# Shaping a minibinder against ribosomal protein bS16c

The starting design is an 80-residue minibinder that lays a helix across the strands of its target, small ribosomal subunit protein bS16c from Mesangiospermae, and pairs a short strand with their edge. Every structure and binding outcome described here comes from computational prediction, and none has been measured.

Target sequence: MVKLRLKRCGKKQRAVYRIVAIDVRSRREGRDLRKVGFYDPIKKQTYLNVPAIFYFLEKGAQPTETVYDILSRAGVLEEFRLNQTKLKVKLMK

Starting binder sequence: GMSAEEALRRLSKIVSRPLEKNGVVVHSDVKPVFEELSEDETRALLKEARRKGKNSDIAFKVALIVENYLQAEYGEDVDQ

Co-folded model of the target and the binder:
């Protein structure tokens, strides 16, 4: 199972988080599959690699509650839903 | 090509604007800057952004964006 989660990064008094895709089965070797953005809750700054996030969501990755809220507020989940609808319409033709 | 200093300036401007507009930067906002850079130029940008990121919150965040791009484009070598 792949999750999209926050991972604290930077130096110890810097509250910035990477947003990462991680396979929970492979935690011992390569803990992060891929970095897909960052979130700074203090400055309210967000970076999202939307194509990468879509790739993992299409493969069934599950965002944690916090990442879900970030993606929802940014409109990424709505955009993903619209892209999935467009793909389904194309396949039905 | 673009110098590492100019690339850092452009990305820093992009990153700093979201403080005024609820703070979301997406890949398509930064892609034009990276499209002007070779792989070697992009790696030089990472080194410069990390160096300045020790004393600049904005430069640190640019380094995170560059790390994400290098991993996406060239694989896992960026972070080990």
């Amino acid at each position: 199972m792949v999750k999209l989660r926050l991972k604290r990064c930077g130096k110890k008094q810097r509250a910035v988080y990477r947003i990462v895709a991680i396979d929970v089965r492979s935690r011992r070797e390569g803990r992060d599959l891929r970095k897909v953005g960052f979130y700074d809750p203090i400055k309210k700054q967000t970076y999202l690699n939307v194509p990468a996030i879509f790739y993992f969501l299409e493969k069934g990755a599950q965002p944690t509650e916090t990442v879900y809220d970030i993606l929802s507020r940014a409109g990424v989940l709505e955009e993903f839903r619209l892209n999935q609808t467009k793909l389904k319409v194309k396949l039905m033709k | 090509g673009m110098s590492a200093e100019e690339a850092l300036r452009r990305l820093s401007k992009i990153v700093s604007r979201p403080l005024e507009k609820n703070g979301v930067v997406v890949h398509s906002d930064v892609k034009p800057v990276f499209e002007e850079l070779s792989e070697d130029e992009t790696r030089a940008l990472l080194k410069e952004a990390r160096r300045k990121g020790k004393n600049s919150d904005i430069a640190f965040k640019v380094a995170l964006i560059v790390e994400n791009y290098l991993q996406a484009e060239y694989g896992e070598d960026v972070d080990q």

At the edge, binder Gly23, Val25 and His27 form backbone hydrogen bonds with the target strand carrying Thr46 and Leu48. The binder's fourth helix sets Phe60, Leu64 and Ile65 against a patch that includes target Cys9, Val16, Phe38 and Tyr47. Around that patch, salt bridges join binder Lys61, Glu67 and Asp79 to target Asp40, Arg18 and Lys35, respectively.

All mutations are in the binder. Each mutant is built from, and compared with, the best design so far, called the baseline.

## The nonpolar patch and its rim

The mutant p.Val30Tyr + p.Phe60Ile is predicted to be severely damaging. In the baseline, binder Val30 rests against target Tyr47, while binder Phe60 covers target Cys9, Gly10, Arg14 and Val16. The mutant cannot be placed reliably on the target. Crowding by tyrosine and loss of the phenyl ring are both plausible causes, and this pair cannot separate them.

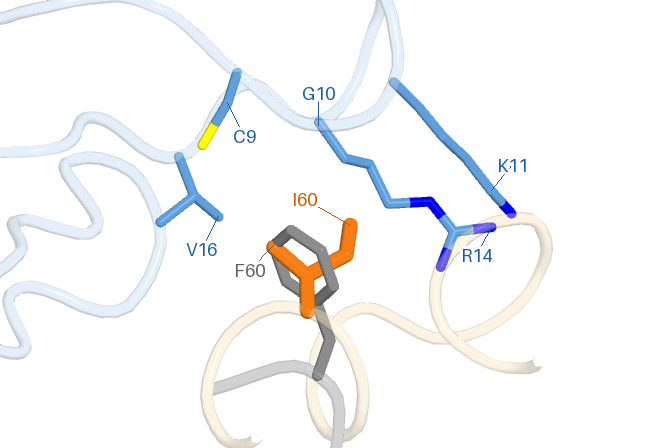
The p.Phe60Ile site, with the old side chain gray, the new one orange, and target Cys9, Gly10, Lys11, Arg14 and Val16 blue. In every panel, a dashed line is a polar contact in that particular model; the text goes by what most predictions agree on, which may be fewer bonds.

Predicted binding is essentially unchanged by p.Asn22Lys + p.Ala72Glu. Either side chain at binder position 22 only grazes target Lys44. Binder Glu72 gains a salt bridge to target Arg34, where alanine merely brushed target Asn49. An exposed ion pair often adds little because water already solvates both charges well. Though tolerated, the mutations are not kept.

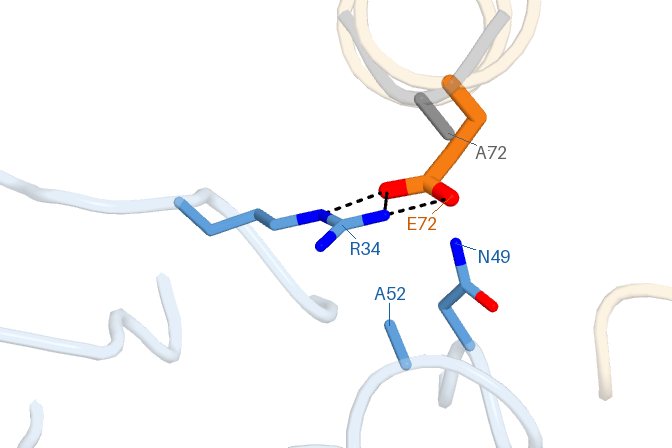
The p.Ala72Glu site with target Arg34, Asn49 and Ala52.

With p.Leu64Glu, predicted binding is far weaker. Binder Leu64 nestles against target Cys9, Arg18 and Phe38, whereas the glutamate mutant has no dependable bound arrangement. The likely problem is the cost of stripping water from a carboxylate in a largely nonpolar site, which the nearby arginine apparently cannot repay.

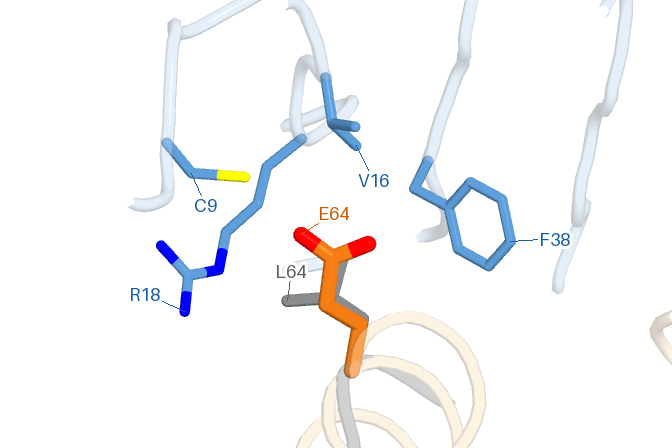
The p.Leu64Glu mutant laid onto the earlier design's pose, with target Cys9, Val16, Arg18 and Phe38.

## The paired strand and the outlying helices

The pair p.Arg17Glu + p.Lys21Glu is predicted to be advantageous and becomes the baseline. Both positions lie in the binder's first helix, and neither keeps a consistent contact with the target before or after, so contacts do not explain the gain. A more negative binder may suit this lysine- and arginine-rich target at long range.

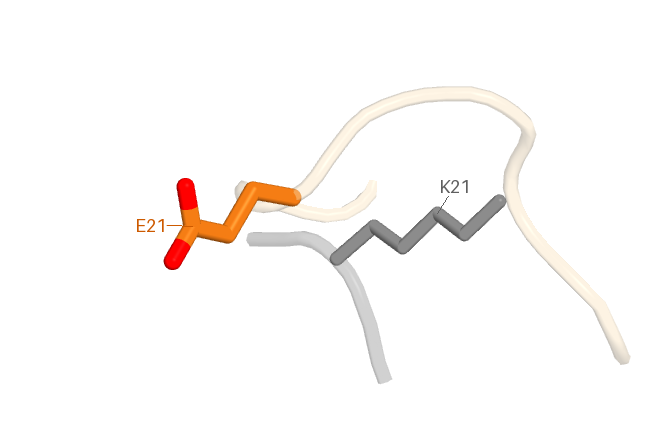
The p.Lys21Glu site, with no target residue near enough to draw.

Adding p.Ser16Ala + p.His27Glu makes predicted binding stronger, and both are carried forward. Binder position 16 stays out of the interface. Binder Glu27, just past the strand, retains histidine's backbone bond to target Leu48 and its contact with Asn49, while also meeting target Pro51 and hydrogen bonding to the backbone of target Val50. Carboxylates suit the free amide groups at the start of a helix, but alanine could also help by steadying the binder's first helix.

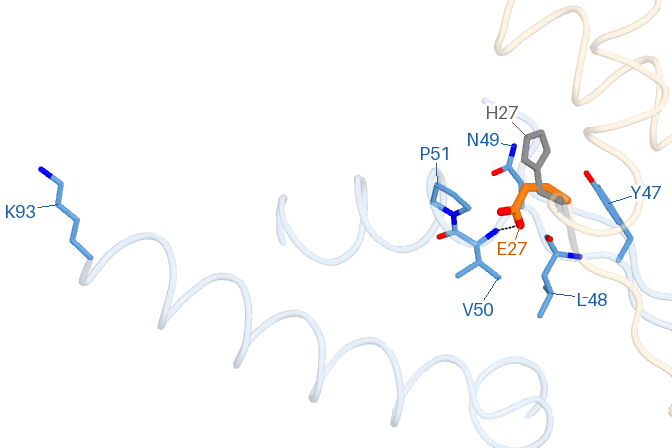
The p.His27Glu site with target Tyr47, Leu48, Asn49, Val50 and Pro51.

For p.Glu27Ile + p.Asp57Asn, predicted binding is much weaker. Binder Ile27 preserves the backbone pairing with target Leu48 but loses the contacts with Asn49, Val50 and Pro51. In the fourth helix, binder Asn57 gives up aspartate's salt bridge to target Lys43. Either lost carboxylate could matter.

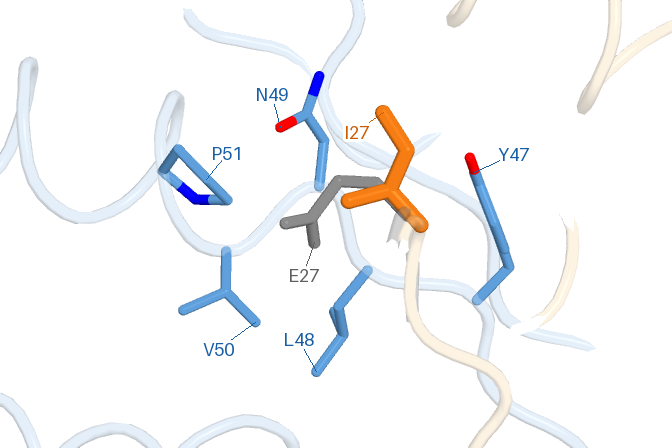
The p.Glu27Ile site beside the target stretch from Tyr47 to Pro51.

The mutation p.Glu39Arg is predicted to be advantageous and joins the baseline. This position in the binder's third helix has no lasting contact with the target as either residue, leaving the gain unexplained. Because the mutation adds positive charge, it also shows that a more negative binder is no general recipe.

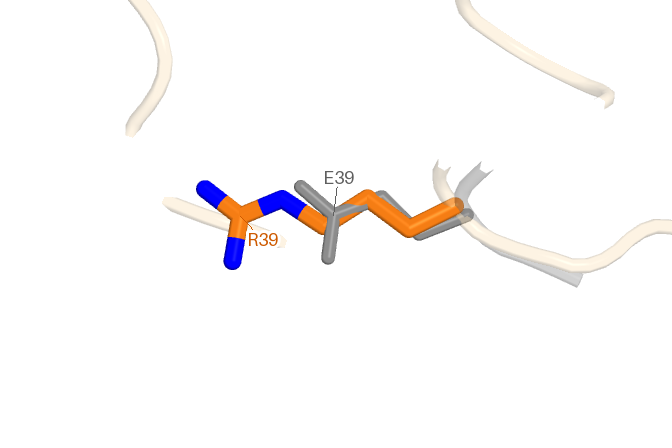
The p.Glu39Arg site, with no target residue within drawing range.

## Polar contacts and the strand edge

On its own, p.Asp57Asn is predicted to be damaging. Binder Asp57 now bridges target Arg14 and Lys43, despite lying near target Asp40, whereas asparagine only skims Arg14. The lost attraction seems to outweigh any relief from repulsion. The larger loss when p.Glu27Ile accompanies this mutation suggests that binder Glu27 also contributes, although the baselines differ.

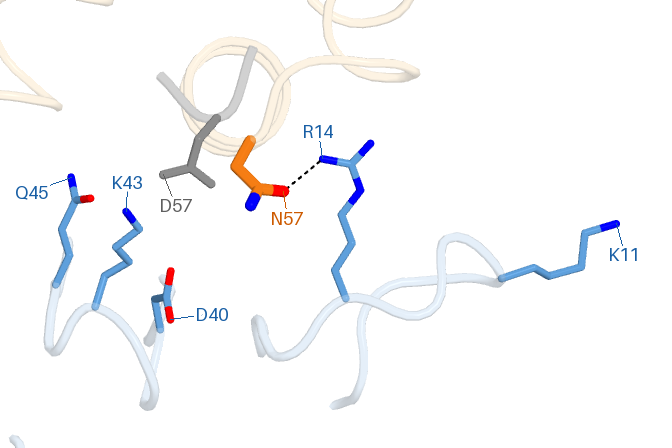
The p.Asp57Asn site with target Lys11, Arg14, Asp40, Lys43 and Gln45.

Predicted binding is weaker with p.Gln71Glu. Binder Gln71, late in the fourth helix, hydrogen bonds to the backbone of target Leu33 and Lys35. Glutamate keeps the Lys35 bond and adds a salt bridge there, but the Leu33 bond disappears, as does the bridge from binder Asp77 to Lys35. Glutamine may fit better because its amide can both donate and accept hydrogen bonds.

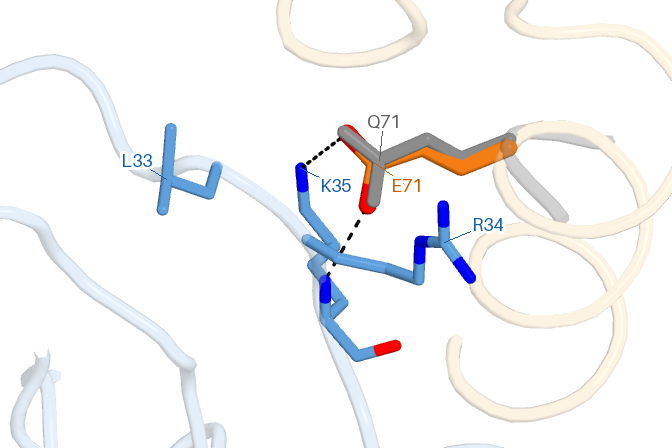
The p.Gln71Glu site with target Leu33, Arg34 and Lys35.

The combination p.Val24Ala + p.Ser56Glu is predicted to be damaging. On the binder's strand, Ala24 settles against target Thr46 and Leu48 where valine made only light contact, yet the backbone bond between binder Gly23 and target Thr46 is lost. Binder loop position 56 remains clear of the target. Disturbed strand pairing is a reasonable explanation, but an effect of the loop mutation cannot be excluded.

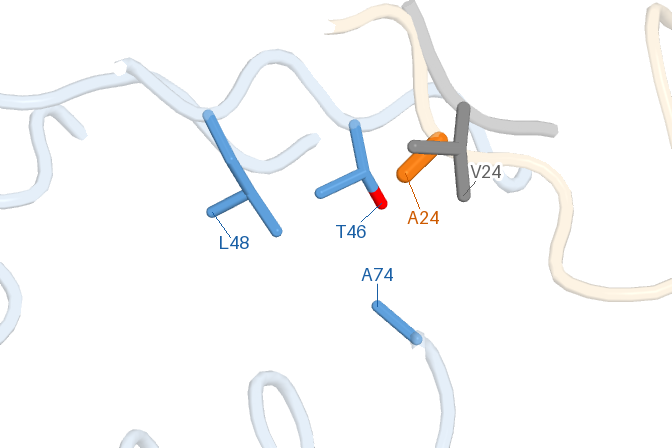
The p.Val24Ala site with target Thr46, Leu48 and Ala74.

With p.Asp57Glu + p.Glu67Gln, predicted binding becomes far weaker. The longer binder Glu57 still pairs with target Arg14 but no longer forms a salt bridge with Lys43. Binder Gln67 replaces the salt bridge to target Arg18 with a hydrogen bond. These substitutions look conservative, yet one alters reach and the other charge, and ion pairs depend on both.

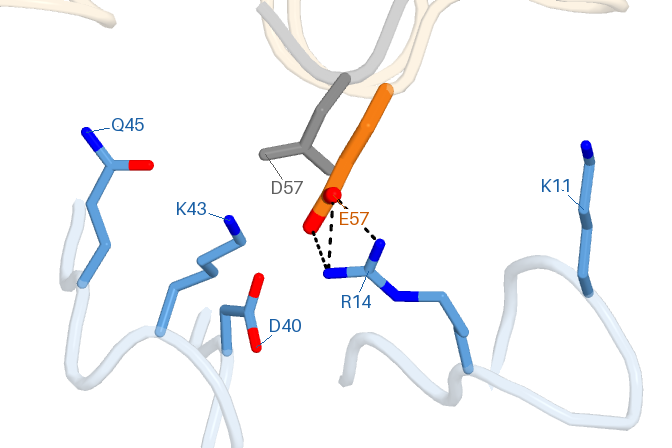
The p.Asp57Glu site with target Lys11, Arg14, Asp40, Lys43 and Gln45.

## The face of the fourth helix

The mutation p.Phe60Pro is predicted to be highly damaging. In this baseline, the ring of binder Phe60 lies over target Gly10, Lys11 and Val16, and proline maintains none of those contacts. Proline also lacks the backbone amide hydrogen used in helical bonding, so it may disturb the helix as well as vacate the site.

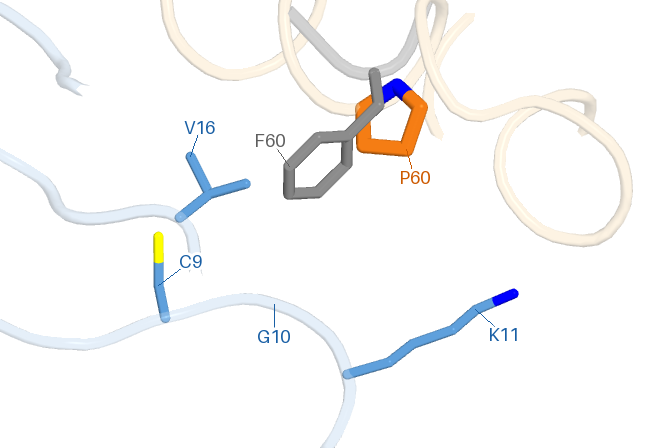
The p.Phe60Pro site with target Cys9, Gly10, Lys11 and Val16.

The charge reversal p.Lys61Glu gives weaker predicted binding. Binder Lys61 runs along target Phe38, forms a salt bridge with Asp40 and hydrogen bonds to Gln45. Glutamate still touches Phe38 but loses both polar interactions and brings a negative charge up to Asp40. The bridge from binder Asp57 to target Lys43 also goes, suggesting that these charges work as a network.

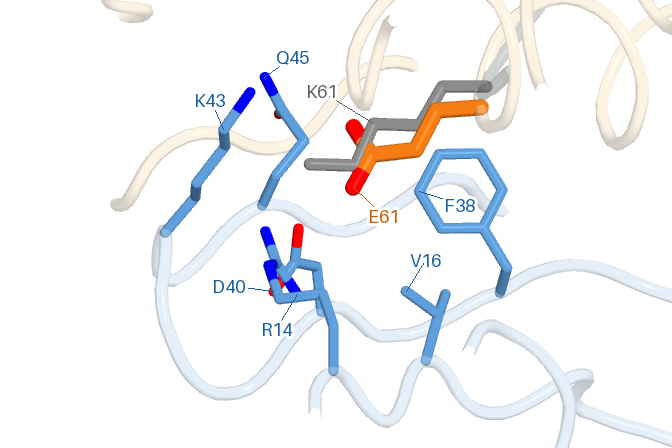
The p.Lys61Glu site with target Arg14, Phe38, Asp40, Lys43 and Gln45.

Together, p.Val26Leu + p.Ile65Leu are predicted to be damaging. Binder Val26 sits snugly against target Val50, whereas leucine makes only glancing contact there. Binder Leu65 keeps isoleucine's partners, target Phe38 and Tyr47. Both positions stay nonpolar but lose their branch next to the backbone, so shape probably matters at one or both.

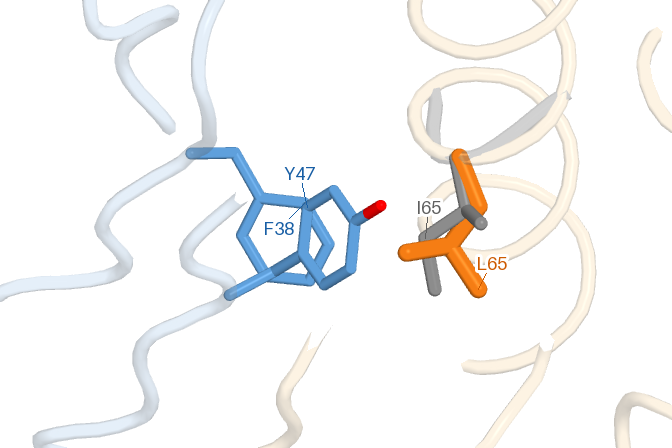
The p.Ile65Leu site with target Phe38 and Tyr47.

Predicted binding is much weaker for p.Val30Ala + p.Lys61Ile. Binder Ala30 loses valine's faint contact with target Tyr47. Binder Ile61 lies against target Phe38, Asp40 and Tyr47 but cannot supply lysine's salt bridge or hydrogen bond. Extra nonpolar contact seems a poor substitute for the charged tip, though the share due to position 30 is unknown.

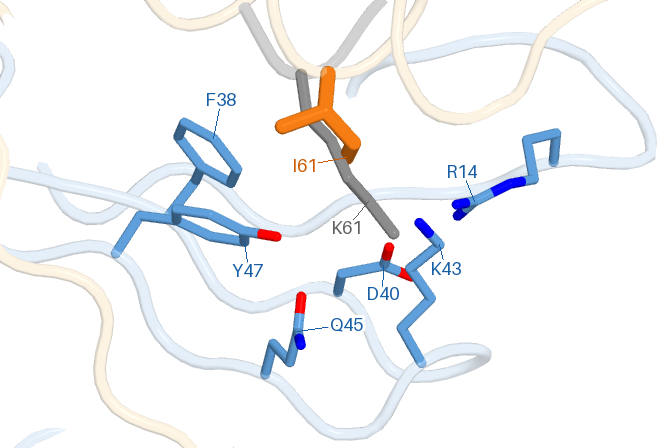
The p.Lys61Ile site with target Phe38, Asp40, Gln45 and Tyr47.

The mutant p.Ser56Ala + p.Lys61Gly is predicted to be severely damaging. Binder position 56 again has no stable target partner, and binder Gly61 retains only a trace of contact with target Phe38. Glycine removes both the hydrocarbon stem and the charge of lysine and tends to loosen helices. That makes it the likelier cause, although it is not tested alone.

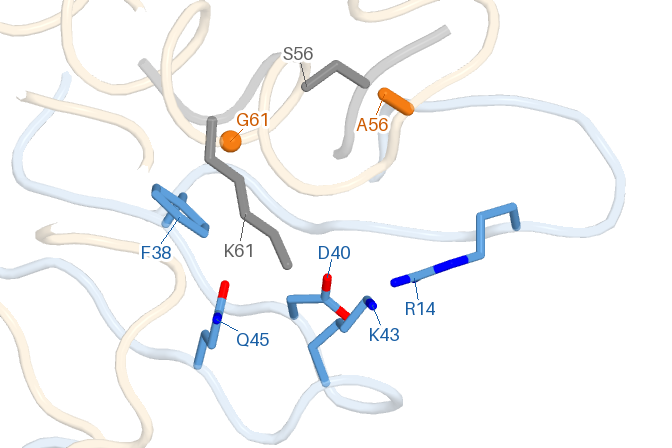
The p.Ser56Ala + p.Lys61Gly sites with target Arg14, Phe38, Asp40, Lys43 and Gln45.

Introducing p.Phe60Leu + p.Gln71Phe leaves predicted binding far weaker. Binder Leu60 reaches target Val16 but no longer Gly10 or Lys11, consistent with a site that prefers a broad ring. Binder Phe71 still leans on target Arg34, but its side chain cannot reproduce glutamine's hydrogen bonds to the target backbone. Both losses may contribute.

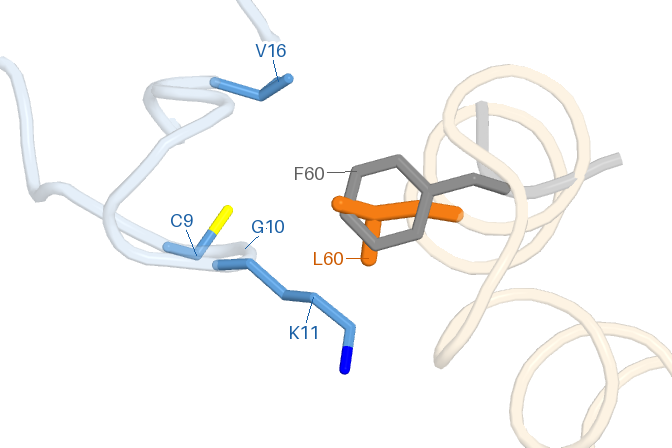
The p.Phe60Leu site with target Cys9, Gly10, Lys11 and Val16.

The pair p.Leu19Tyr + p.Gln71Phe is predicted to be very damaging. Binder Leu19, in the first helix, touches target Gln45 and bonds to it through its own backbone. Tyrosine instead meets target Lys43, whose salt bridge with binder Asp57 disappears. Binder Phe71 contacts target Leu33 and Arg34, again without hydrogen bonds. Both mutants containing Phe71 fare badly, which casts suspicion on it without isolating it.

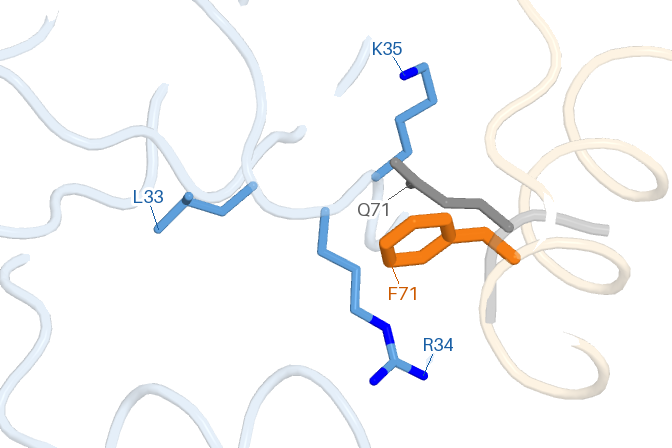
The p.Gln71Phe site with target Leu33, Arg34 and Lys35.

## The interface as a whole

The best design carries p.Ser16Ala + p.Arg17Glu + p.Lys21Glu + p.His27Glu + p.Glu39Arg. Its predicted binding is far stronger than that of the starting design, and its interface is modelled with confidence.

Final binder sequence: GMSAEEALRRLSKIVAEPLEENGVVVESDVKPVFEELSRDETRALLKEARRKGKNSDIAFKVALIVENYLQAEYGEDVDQ

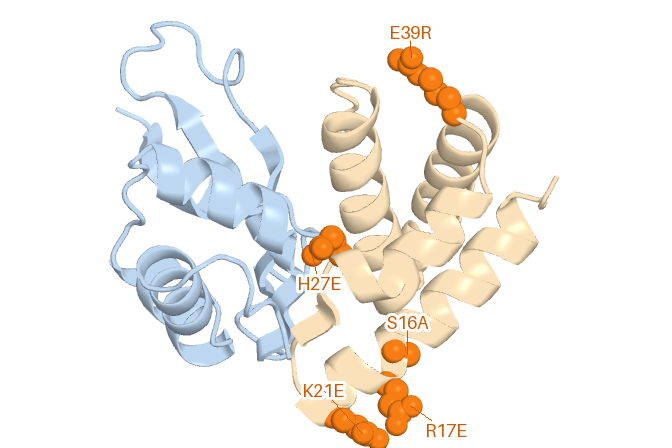
The final complex, with the target pale blue, the binder pale orange and the side chains that differ from the start as orange spheres.

Of the retained mutations, only binder Glu27 consistently touches the target. Positions outside the interface therefore deserve attention, even though contacts do not reveal why they help.

Within the interface, the predictions favor a nonpolar helix face over target Cys9, Val16, Phe38 and Tyr47: an aromatic ring at binder position 60, leucine at 64 and probably isoleucine at 65. They also favor intact backbone pairing with target Thr46 and Leu48, with valines at binder positions 24 to 26 and glutamate at 27, though the evidence there comes from paired mutations and Val25 is never varied.

Around this core, the predictions favor closely matched polar groups: binder Asp57 between target Arg14 and Lys43, binder Lys61 against target Phe38 and Asp40, the amide of binder Gln71 along the target backbone, and probably an acid at binder position 67 facing target Arg18. They disfavor a carboxylate at binder position 64, proline at 60, removal of the charge at 57, reversal of the charge at 61 and glutamate at 71. More tentatively, they argue against aliphatic replacements for binder Phe60, uncharged replacements for Lys61 and an aromatic ring in place of Gln71.